# Side-chain requirements for an antibody Fv against a nucleotidyl transferase domain protein

A glutamate stands among the leucines and aromatic rings of a helix in the target, a polymerase nucleotidyl transferase domain-containing protein. This helix and the polar loops beside it form the site facing the antibody Fv.

Target sequence: MDKTDIERIRRDFEFLSDQVLAIVVYGSRAKDEETERSDIDVCIVAPNRDTSQIYKETLPLIYDIKIFELMPLYLKMKVIENHKIVYTSDLLEFYEYLYFFRKLWKDQKHRQKITKEEALHIFG

Starting Fv: VH: EVQLVQSGAEVKKPGASVKVSCKASGYTFTSYFIHWVRQAPGQGLEWIGYIRPQYGFKTYARKFQGRVTMTADTSTSTVYMELSSLRSEDTAVYYCARNSEGRRSRMAYWGQGTLVTVSS VL: DVQVTQSPSSLSASVGDRVTITCRSSQSIEDDYFKNYLSWYLHKPGKAPQLLIYEASKRASGVPDRFSGSGSGTDFTLTISSLQPEDFATYYCQQRQFMSQTFGQGTKVEIK

A model of the two together, with the target as the first chain:
């Protein structure tokens, strides 16, 4: 995914810029592993907002949209570990926010196994 | 209306600890950070650290690592800052402050301040 | 840690004067999106600090137009275009870096 693609996506989400901490692309598109059948996975990071309102406003868009705050921690980590930033209102705050979840994950992973339910969620 | 109301003045001896409270109202307590900033007599402002109550995320300035502890009680919408091993140079007015929405660098709402005096 | 140094430490001025205060960071604080995480605060004795400028040049809500901020990278300026009686105070710049925030030492603006 090149800079032209990122700018096109940024324009599609510009109406949210006052309401979010960040908007990122993740999944195969962020890893440059996209195939002809890959959807564009967009994650909206909005720690101080009504997530229902944001989700409703994005429904007309063509993207596969997730709200970071609603994701379970293991899915948050997929976004944290590999993403491309479309927009951020405060890059330092965004990186600090991700860092805390990375630290939370590190503290927990020694004691946790993937449950049967979580494994089914991961693999479909 | 956002309000931050701090506990009253404290007088402490060197080596003691002090715990200052900051009670928040008028907003969703768990959605915002609380910073602590102090000013010693004749000195400038000094950032101590912050806490995000939702997850207990906290960061302390290097100078205060090991001496400061910040906690939050969501049932009372109150943040606490405890400073241990007090010295005379810890005499200061201590402020709590909340960030504005979505921007941590905008300490827009401040408590009234709490004077902590450390003297023998 | 990134250090910030203000100059001057103090100044004397009259109502109506143009006042300029500078803040210098030991390292650039500009990000890849050309944002500079520098704020300016006003502080009067017995009162809580008041935010004036954020992101180097953006005026906080309710702050008069006579206050403006400029600069990027390492060098930043607060300008008061026409000093008013209520503007006699101590001014602080404040920079942010990853997991840290640092105030400058302050600039006291006194009546001449």
């Amino acid at each position: 995914m090149d800079k032209t693609d990122i700018e096109r996506i940024r324009r599609d989400f510009e109406f949210l810029s006052d309401q979010v901490l960040a908007i990122v692309v993740y999944g195969s598109r962020a890893k440059d592993e996209e195939t002809e059948r890959s959807d564009i996975d967009v994650c909206i990071v909005a720690p101080n907002r009504d997530t229902s309102q944001i989700y409703k406003e994005t429904l007309p868009l063509i993207y596969d949209i997730k709200i970071f705050e609603l994701m379970p921690l293991y899915l948050k980590m997929k976004v944290i570990e590999n993403h491309k930033i479309v927009y951020t209102s405060d890059l330092l705050e965004f990186y600090e926010y991700l860092y805390f979840f990375r630290k939370l994950w590190k503290d927990q992973k020694h004691r946790q196994k993937i449950t049967k339910e979580e494994a089914l969620h991961i693999f479909g | 209306e956002v309000q931050l109301v701090q506990s009253g003045a404290e007088v402490k001896k060197p080596g003691a600890s002090v715990k200052v409270s900051c009670k928040a109202s008028g907003y969703t307590f768990t959605s915002y950070f609380i910073h602590w900033v102090r000013q010693a007599p004749g000195q400038g402002l000094e950032w101590i650290g912050y806490i995000r109550p939702q997850y207990g995320f906290k960061t302390y300035a290097r100078k205060f690592q090991g001496r400061v502890t910040m906690t939050a009680d969501t049932s009372t919408s109150t943040v606490y800052m405890e400073l241990s091993s007090l010295r005379s140079e810890d005499t200061a007015v201590y402020y709590c402050a909340r960030n504005s929405e979505g921007r941590r660098s905008r300490m827009a709402y401040w408590g009234q301040g709490t004077l902590v005096t450390v003297s023998s | 840690d990134v250090q910030v140094t203000q100059s001057p430490s103090s100044l004397s001025a009259s109502v109506g004067d143009r006042v300029t205060i500078t803040c210098r960071s030991s390292q650039s604080i500009e990000d890849d999106y050309f944002k500079n995480y520098l704020s300016w605060y006003l502080h009067k004795p017995g009162k809580a600090p008041q935010l004036l400028i954020y992101e180097a040049s953006k005026r906080a809500s309710g702050v008069p137009d006579r206050f403006s901020g400029s600069g990027s990278g390492t060098d930043f300026t607060l300008t008061i275009s026409s000093l008013q009686p209520e503007d006699f105070a101590t001014y602080y710049c404040q920079q942010r870096q990853f997991m840290s925030q640092t105030f400058g030492q302050g600039t006291k603006v006194e009546i001449k």

Nothing here is measured in a laboratory: every structure and every effect is a computational prediction. Antibody residues are prefixed HC (heavy chain) or LC (light chain), and unprefixed residues belong to the target. Numbering is sequential along each chain.

At the outset, that glutamate, Glu96, forms a salt bridge with HC Arg104 and hydrogen bonds with HC Tyr50 and the backbone of LC Met99. CDR-H2 covers Phe100 and Phe101, CDR-L1 surrounds Leu91, and LC Arg96 in CDR-L3 pairs with Asp90.

## Mutant 1

HC Arg104Gly, in CDR-H3, is a better predicted binder and becomes the current lead. Glycine gives up the salt bridge to Glu96 and the side-chain packing but keeps the backbone hydrogen bond to Glu93. Meanwhile, HC Arg52 leaves Asn48 to pair with Glu93 and lie against Tyr97, and LC Phe98 reaches Leu92. Removing a bulky side chain may let its neighbours settle more favourably.

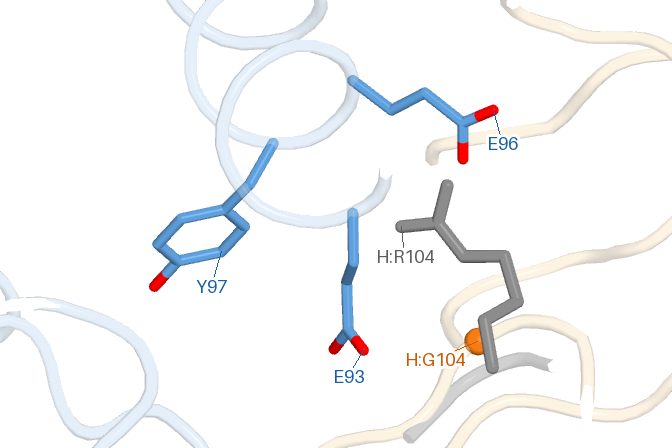
HC Arg104Gly, with the old side chain gray, the new one orange, and target Glu93, Glu96 and Tyr97 blue. Only one of the repeated predictions is pictured each time, with dashes for its possible hydrogen bonds; the text counts only contacts that most of the models share.

## Mutant 2

HC Arg52Lys + HC Gly104Ala + LC Arg96Leu is a far poorer predicted binder, with no reliable placement on the target. In the current lead, the arginines pair with Glu93 and Asp90 respectively. Lysine shortens the first, leucine removes the charge of the second, and alanine may crowd the backbone contact with Glu93. Any of these could be responsible.

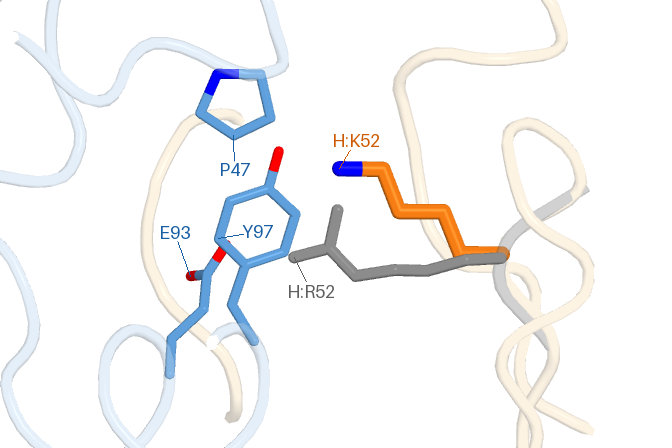
HC Arg52Lys, overlaid on the earlier pose, near target Pro47, Glu93 and Tyr97.

## Mutant 3

HC Ser31Asn + HC Arg52Trp + HC Phe57Met is a comparable predicted binder and is not retained. Asparagine adds a hydrogen bond to Asn48, while tryptophan trades the Glu93 salt bridge for contacts with Pro47 and Asn48. Methionine keeps Phe100 but exchanges Phe101 and Leu104 for Glu96 and Tyr97. Elsewhere, HC Glu101 loses its pairing with Arg49. Gains and losses appear to cancel.

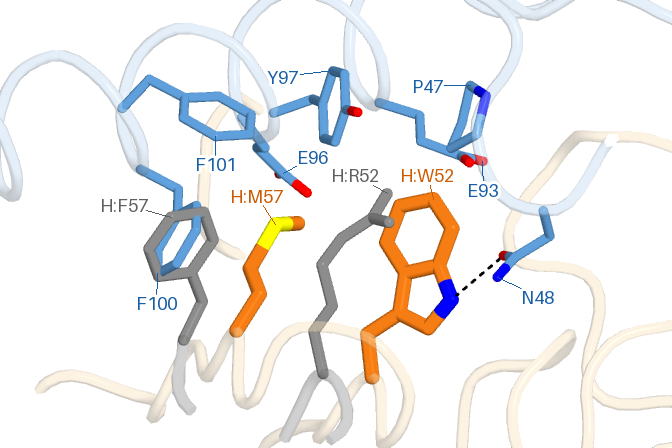
HC Arg52Trp + HC Phe57Met among target Asn48, Glu93, Tyr97 and Phe100.

## Mutant 4

With HC Tyr55Ile + LC Asp31Asn + LC Lys35Arg, the Fv is a much poorer predicted binder. The CDR-L1 changes preserve contacts with Leu91 and Ser89. In CDR-H2, however, isoleucine meets Phe100 instead of Phe101, and HC Phe57 also loses Phe101. Uncovering that ring is a plausible cause, although the changes are not separated.

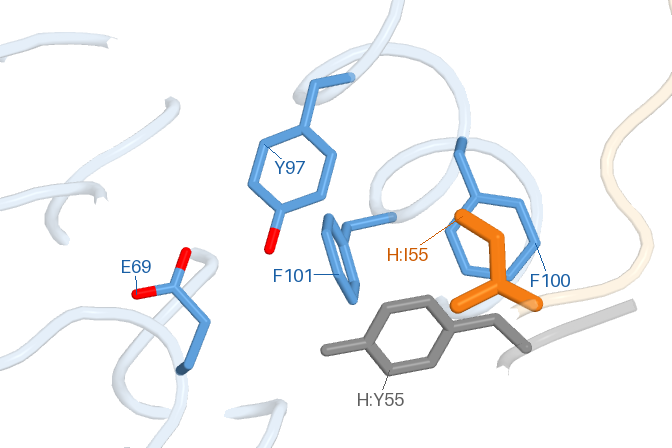
HC Tyr55Ile beside target Tyr97, Phe100 and Phe101.

## Mutant 5

HC Arg103Glu + LC Asp31Leu + LC Tyr37Lys is a far poorer predicted binder whose position is uncertain. The original residues bond to the Ser89 and Leu91 backbones and cover Asp90 to Leu92. Placing glutamate near acidic Asp90 and Glu93 may cause repulsion, and lysine probably replaces the tyrosine ring badly.

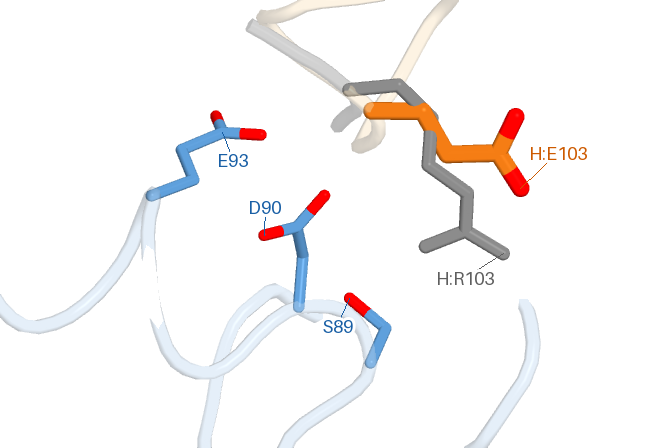
HC Arg103Glu, superposed on the earlier pose, with target Ser89, Asp90 and Glu93.

## Mutant 6

Combining HC Gly102Ala + LC Arg96Leu + LC Phe98Val gives a much poorer predicted binder and no dependable complex. The glycine only grazes Asn48 and Ser89, whereas the CDR-L3 residues supply the Asp90 salt bridge and a ring spanning Leu92, Tyr95, Glu96 and Tyr99. Smaller aliphatic side chains seem unlikely to fill either role.

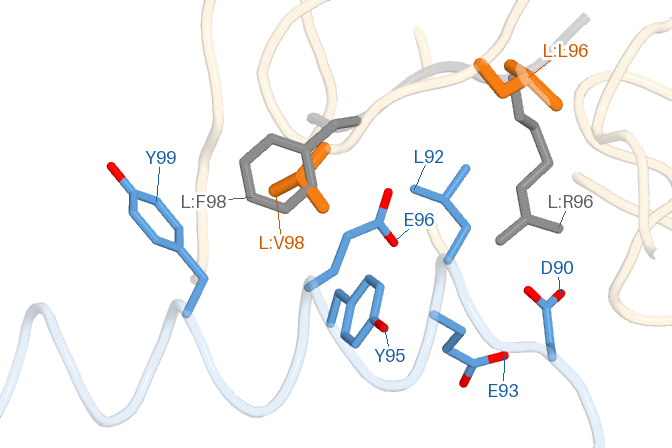
LC Phe98Val + LC Arg96Leu facing target Asp90, Leu92, Tyr95 and Tyr99.

## Mutant 7

LC Arg96Asn alone is a far poorer predicted binder and cannot be placed with confidence. Arginine both pairs with Asp90 and rests against Leu92, which a short, neutral amide presumably cannot do. This single change suggests that losing the arginine could also suffice to explain mutants 2 and 6.

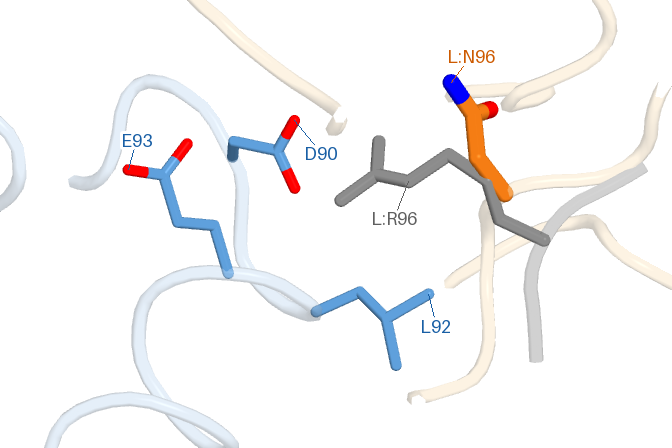
LC Arg96Asn, overlaid on the earlier pose, near target Asp90, Leu92 and Glu93.

## Mutant 8

HC Ser31His + HC Gly102Asn + LC Asp32Glu is a better predicted binder, and all three changes enter the current lead. Histidine in CDR-H1 bonds to the Asn48 backbone and extends to Arg49. Asparagine turns a marginal CDR-H3 position into one that hydrogen-bonds with Gln19, Asn48 and Ser89. Glutamate reaches Leu91, where the shorter aspartate has no stable contact. Each adds reach, so none can be credited individually.

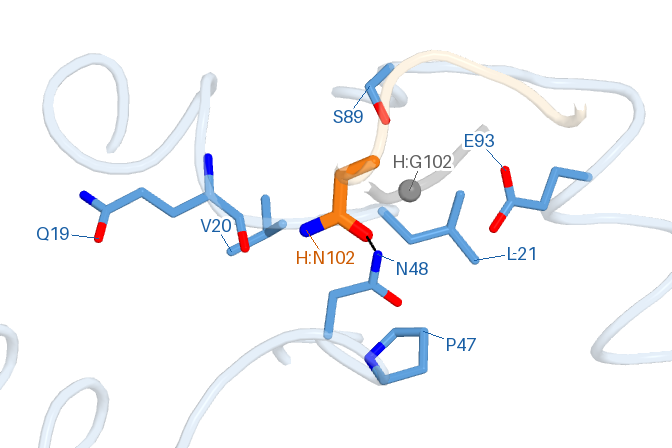
HC Gly102Asn among target Gln19, Val20, Asn48 and Ser89.

## Mutant 9

HC Tyr32Phe + HC Phe33Tyr + LC Gln97Asn is a similar predicted binder, leaving the current lead in place. The new tyrosine bonds to Glu93 and the phenylalanine settles against Asn48, while LC Asn97 stays peripheral. HC Asn102 loses its Gln19 bond and its packing against Asn48, perhaps offsetting these gains.

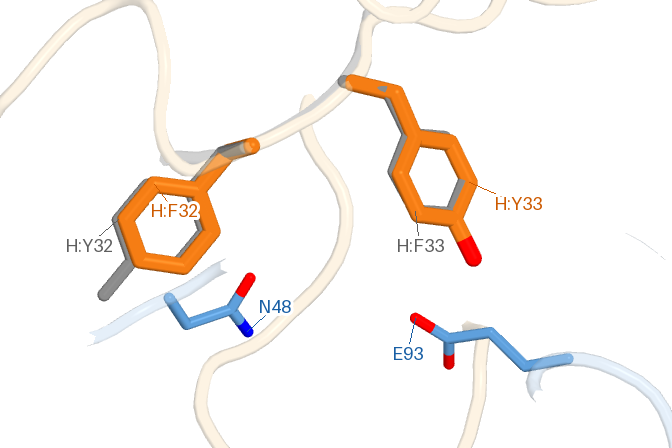
HC Phe33Tyr + HC Tyr32Phe with target Asn48 and Glu93.

## Mutant 10

HC Arg52Lys + LC Tyr33Glu + LC Tyr37Trp yields a far poorer predicted binder, without a trustworthy pose. The tyrosines ordinarily cover Leu91 and Leu92, a hydrophobic patch for which glutamate may be too polar and tryptophan too large. Lysine may also reproduce the arginine's contacts with Glu93 and Tyr97 imperfectly.

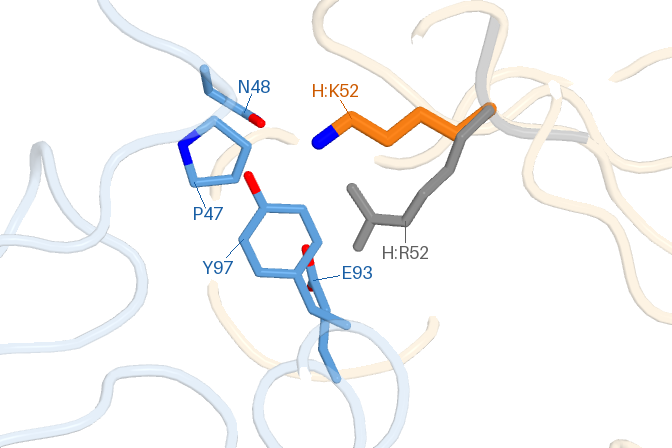
HC Arg52Lys, set onto the earlier pose, beside target Asn48, Glu93 and Tyr97.

## Mutant 11

HC Glu101Val + LC Tyr33Phe + LC Tyr37Asn is a much poorer predicted binder, and the Fv shifts on the target. Valine makes no lasting contact, while phenylalanine adds Ile85 and Thr88. Asparagine loses the Leu91 backbone bond and only brushes Leu92. Heavy-chain contacts with Arg49, Tyr97 and the Gln19 backbone disappear, although LC Arg96 gains a salt bridge to Glu96. Replacement of LC Tyr37, shared with mutants 5 and 10, is suspected but not isolated.

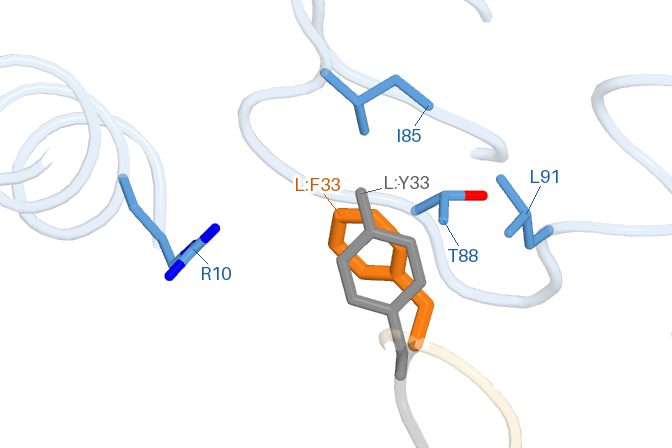
LC Tyr33Phe near target Ile85, Thr88 and Leu91.

## Mutant 12

The Fv carrying HC Tyr32Asn + LC Arg96Ser + LC Phe98Met is a far poorer predicted binder with no well-defined placement. The tyrosine scarcely meets Asn48, so CDR-L3 is the likelier source. Serine cannot form the Asp90 salt bridge, and methionine lacks the flat ring that lies against Tyr95 and Tyr99.

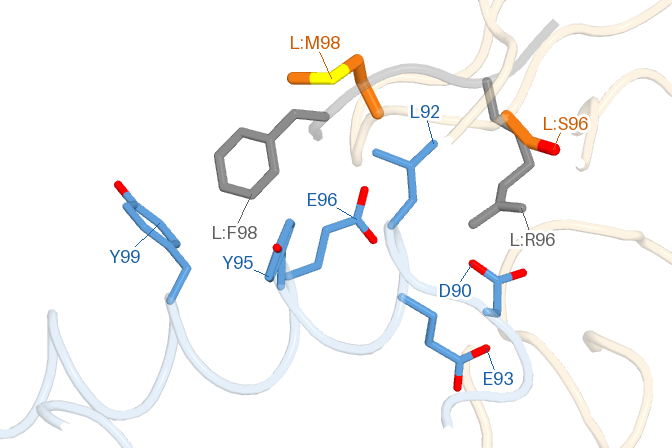
LC Phe98Met + LC Arg96Ser, overlaid on the earlier pose, with target Asp90, Tyr95 and Tyr99.

## Mutant 13

HC Tyr50Gln + HC Phe57Pro + HC Ser105Phe is a much poorer predicted binder, and its orientation is unresolved. The CDR-H2 changes remove the hydroxyl bonded to Glu96 and rings covering Phe100 and Phe101. Proline may also distort the backbone, while phenylalanine may crowd the acidic surface that serine only skims.

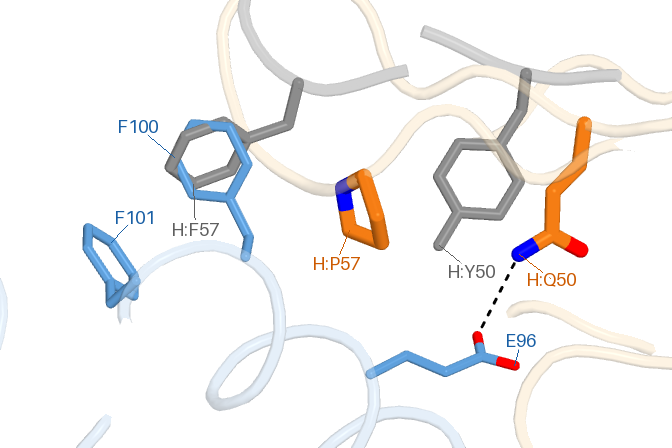
HC Phe57Pro + HC Tyr50Gln opposite target Glu96, Phe100 and Phe101.

## Mutant 14

HC Glu101Pro is neither a better nor a poorer predicted binder, so the current lead stands. Proline sits more closely against Asn48 than glutamate does, while HC Asn102 loses its Gln19 bond. The negative charge at this CDR-H3 position appears dispensable.

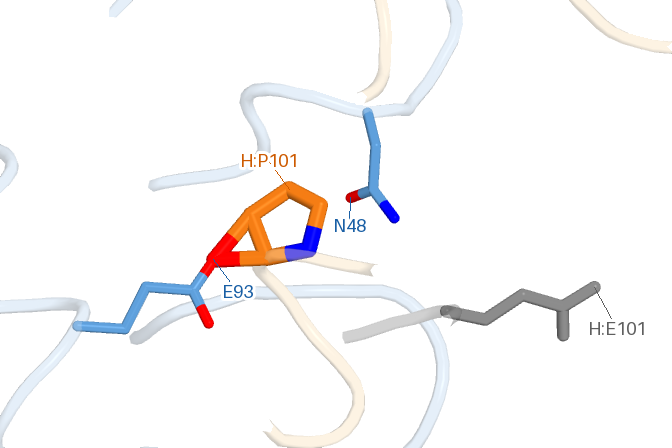
HC Glu101Pro near target Asn48 and Glu93, with the old binder overlaid on the new pose.

## Mutant 15

HC Tyr32Phe by itself is a roughly equivalent predicted binder and is not adopted. Either ring makes only glancing contact with Asn48, so the hydroxyl seems unimportant. HC Asn102 loses its bonds to Gln19 and Asn48 without evident cost, suggesting that these are also expendable.

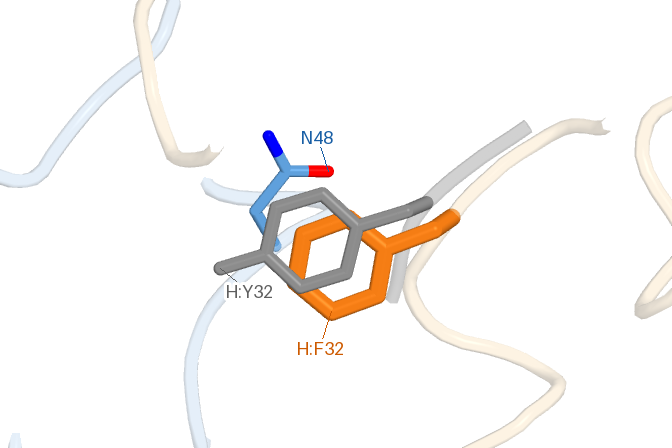
HC Tyr32Phe beside target Asn48.

## Mutant 16

LC Tyr33Lys + LC Gln97Leu + LC Met99Val produces a far poorer predicted binder, lacking a credible bound arrangement. The glutamine is marginal, but the tyrosine covers Leu91 and the methionine stretches across Glu96, Tyr99 and Phe100. Short, branched valine may not span that surface, and lysine brings charge to a leucine contact.

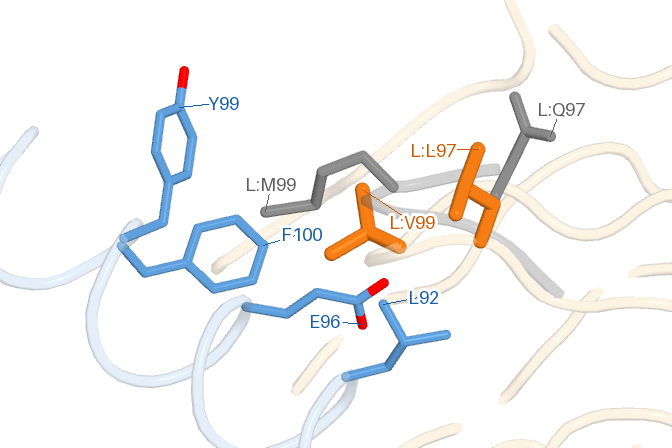
LC Met99Val + LC Gln97Leu, superposed on the earlier pose, with target Leu92, Glu96, Tyr99 and Phe100.

## Mutant 17

HC Glu101Pro + HC Arg106Ile + LC Gln101Arg is a better predicted binder and becomes the current lead. LC Arg101 forms a salt bridge with Glu96, where glutamine has no persistent contact. HC position 101 remains marginal, HC position 106 still makes no stable contact, and HC Asn102 loses interactions with Gln19, Asn48 and Ser89. Since the proline alone is neutral, the new bridge is an attractive explanation, but an indirect contribution from isoleucine remains possible.

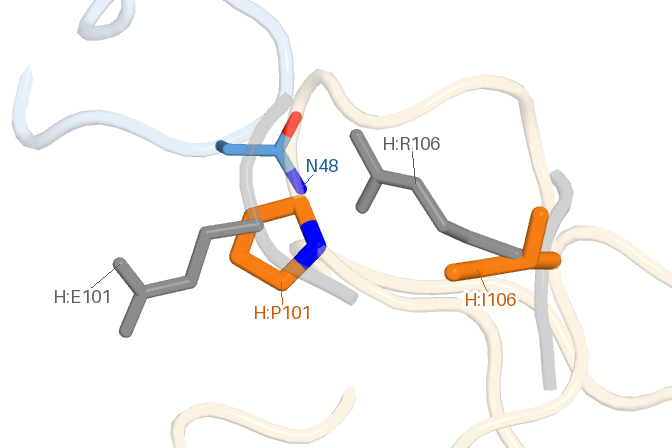
HC Glu101Pro + HC Arg106Ile with target Asn48.

## The final design and its interface

The best design is mutant 17, a far better predicted binder than the starting Fv, with a confidently modelled interface. It carries HC Ser31His + HC Glu101Pro + HC Gly102Asn + HC Arg104Gly + HC Arg106Ile + LC Asp32Glu + LC Gln101Arg.

Final Fv: VH: EVQLVQSGAEVKKPGASVKVSCKASGYTFTHYFIHWVRQAPGQGLEWIGYIRPQYGFKTYARKFQGRVTMTADTSTSTVYMELSSLRSEDTAVYYCARNSPNRGSIMAYWGQGTLVTVSS VL: DVQVTQSPSSLSASVGDRVTITCRSSQSIEDEYFKNYLSWYLHKPGKAPQLLIYEASKRASGVPDRFSGSGSGTDFTLTISSLQPEDFATYYCQQRQFMSRTFGQGTKVEIK

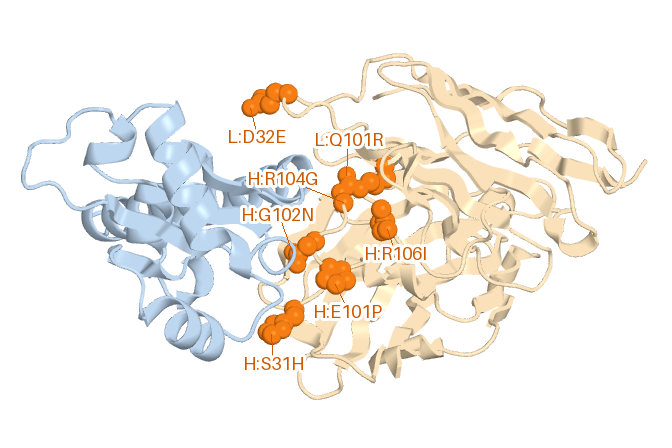
The final complex, with the target pale blue, the binder pale orange and side chains that differ from the start as orange spheres.

The predictions favour arginines aligned with the target's acidic residues: LC Arg96 at Asp90, the best-supported requirement, along with LC Arg101 at Glu96 and HC Arg52 at Glu93, although the last gives way to tryptophan in one neutral combination. Placement seems to matter more than total charge, since HC position 104 does better with glycine.

They also favour large aromatic or hydrophobic side chains along the helix, on evidence from combined changes. LC Tyr33 and LC Tyr37 cover Leu91 and Leu92, LC Phe98 and LC Met99 meet Tyr99 and its neighbours, and HC Tyr50, HC Tyr55 and HC Phe57 share Phe100 and Phe101. Polar residues suit the adjoining loops, where HC His31 meets Asn48, and HC Asn102 and HC Arg103 finally engage Asp18.

HC positions 32 and 101 tolerate phenylalanine and proline respectively. The changes the predictions argue against are replacing LC Arg96, substituting charged or small polar residues for the CDR-L1 tyrosines, and stripping away the side chains that cover the target's aromatic rings.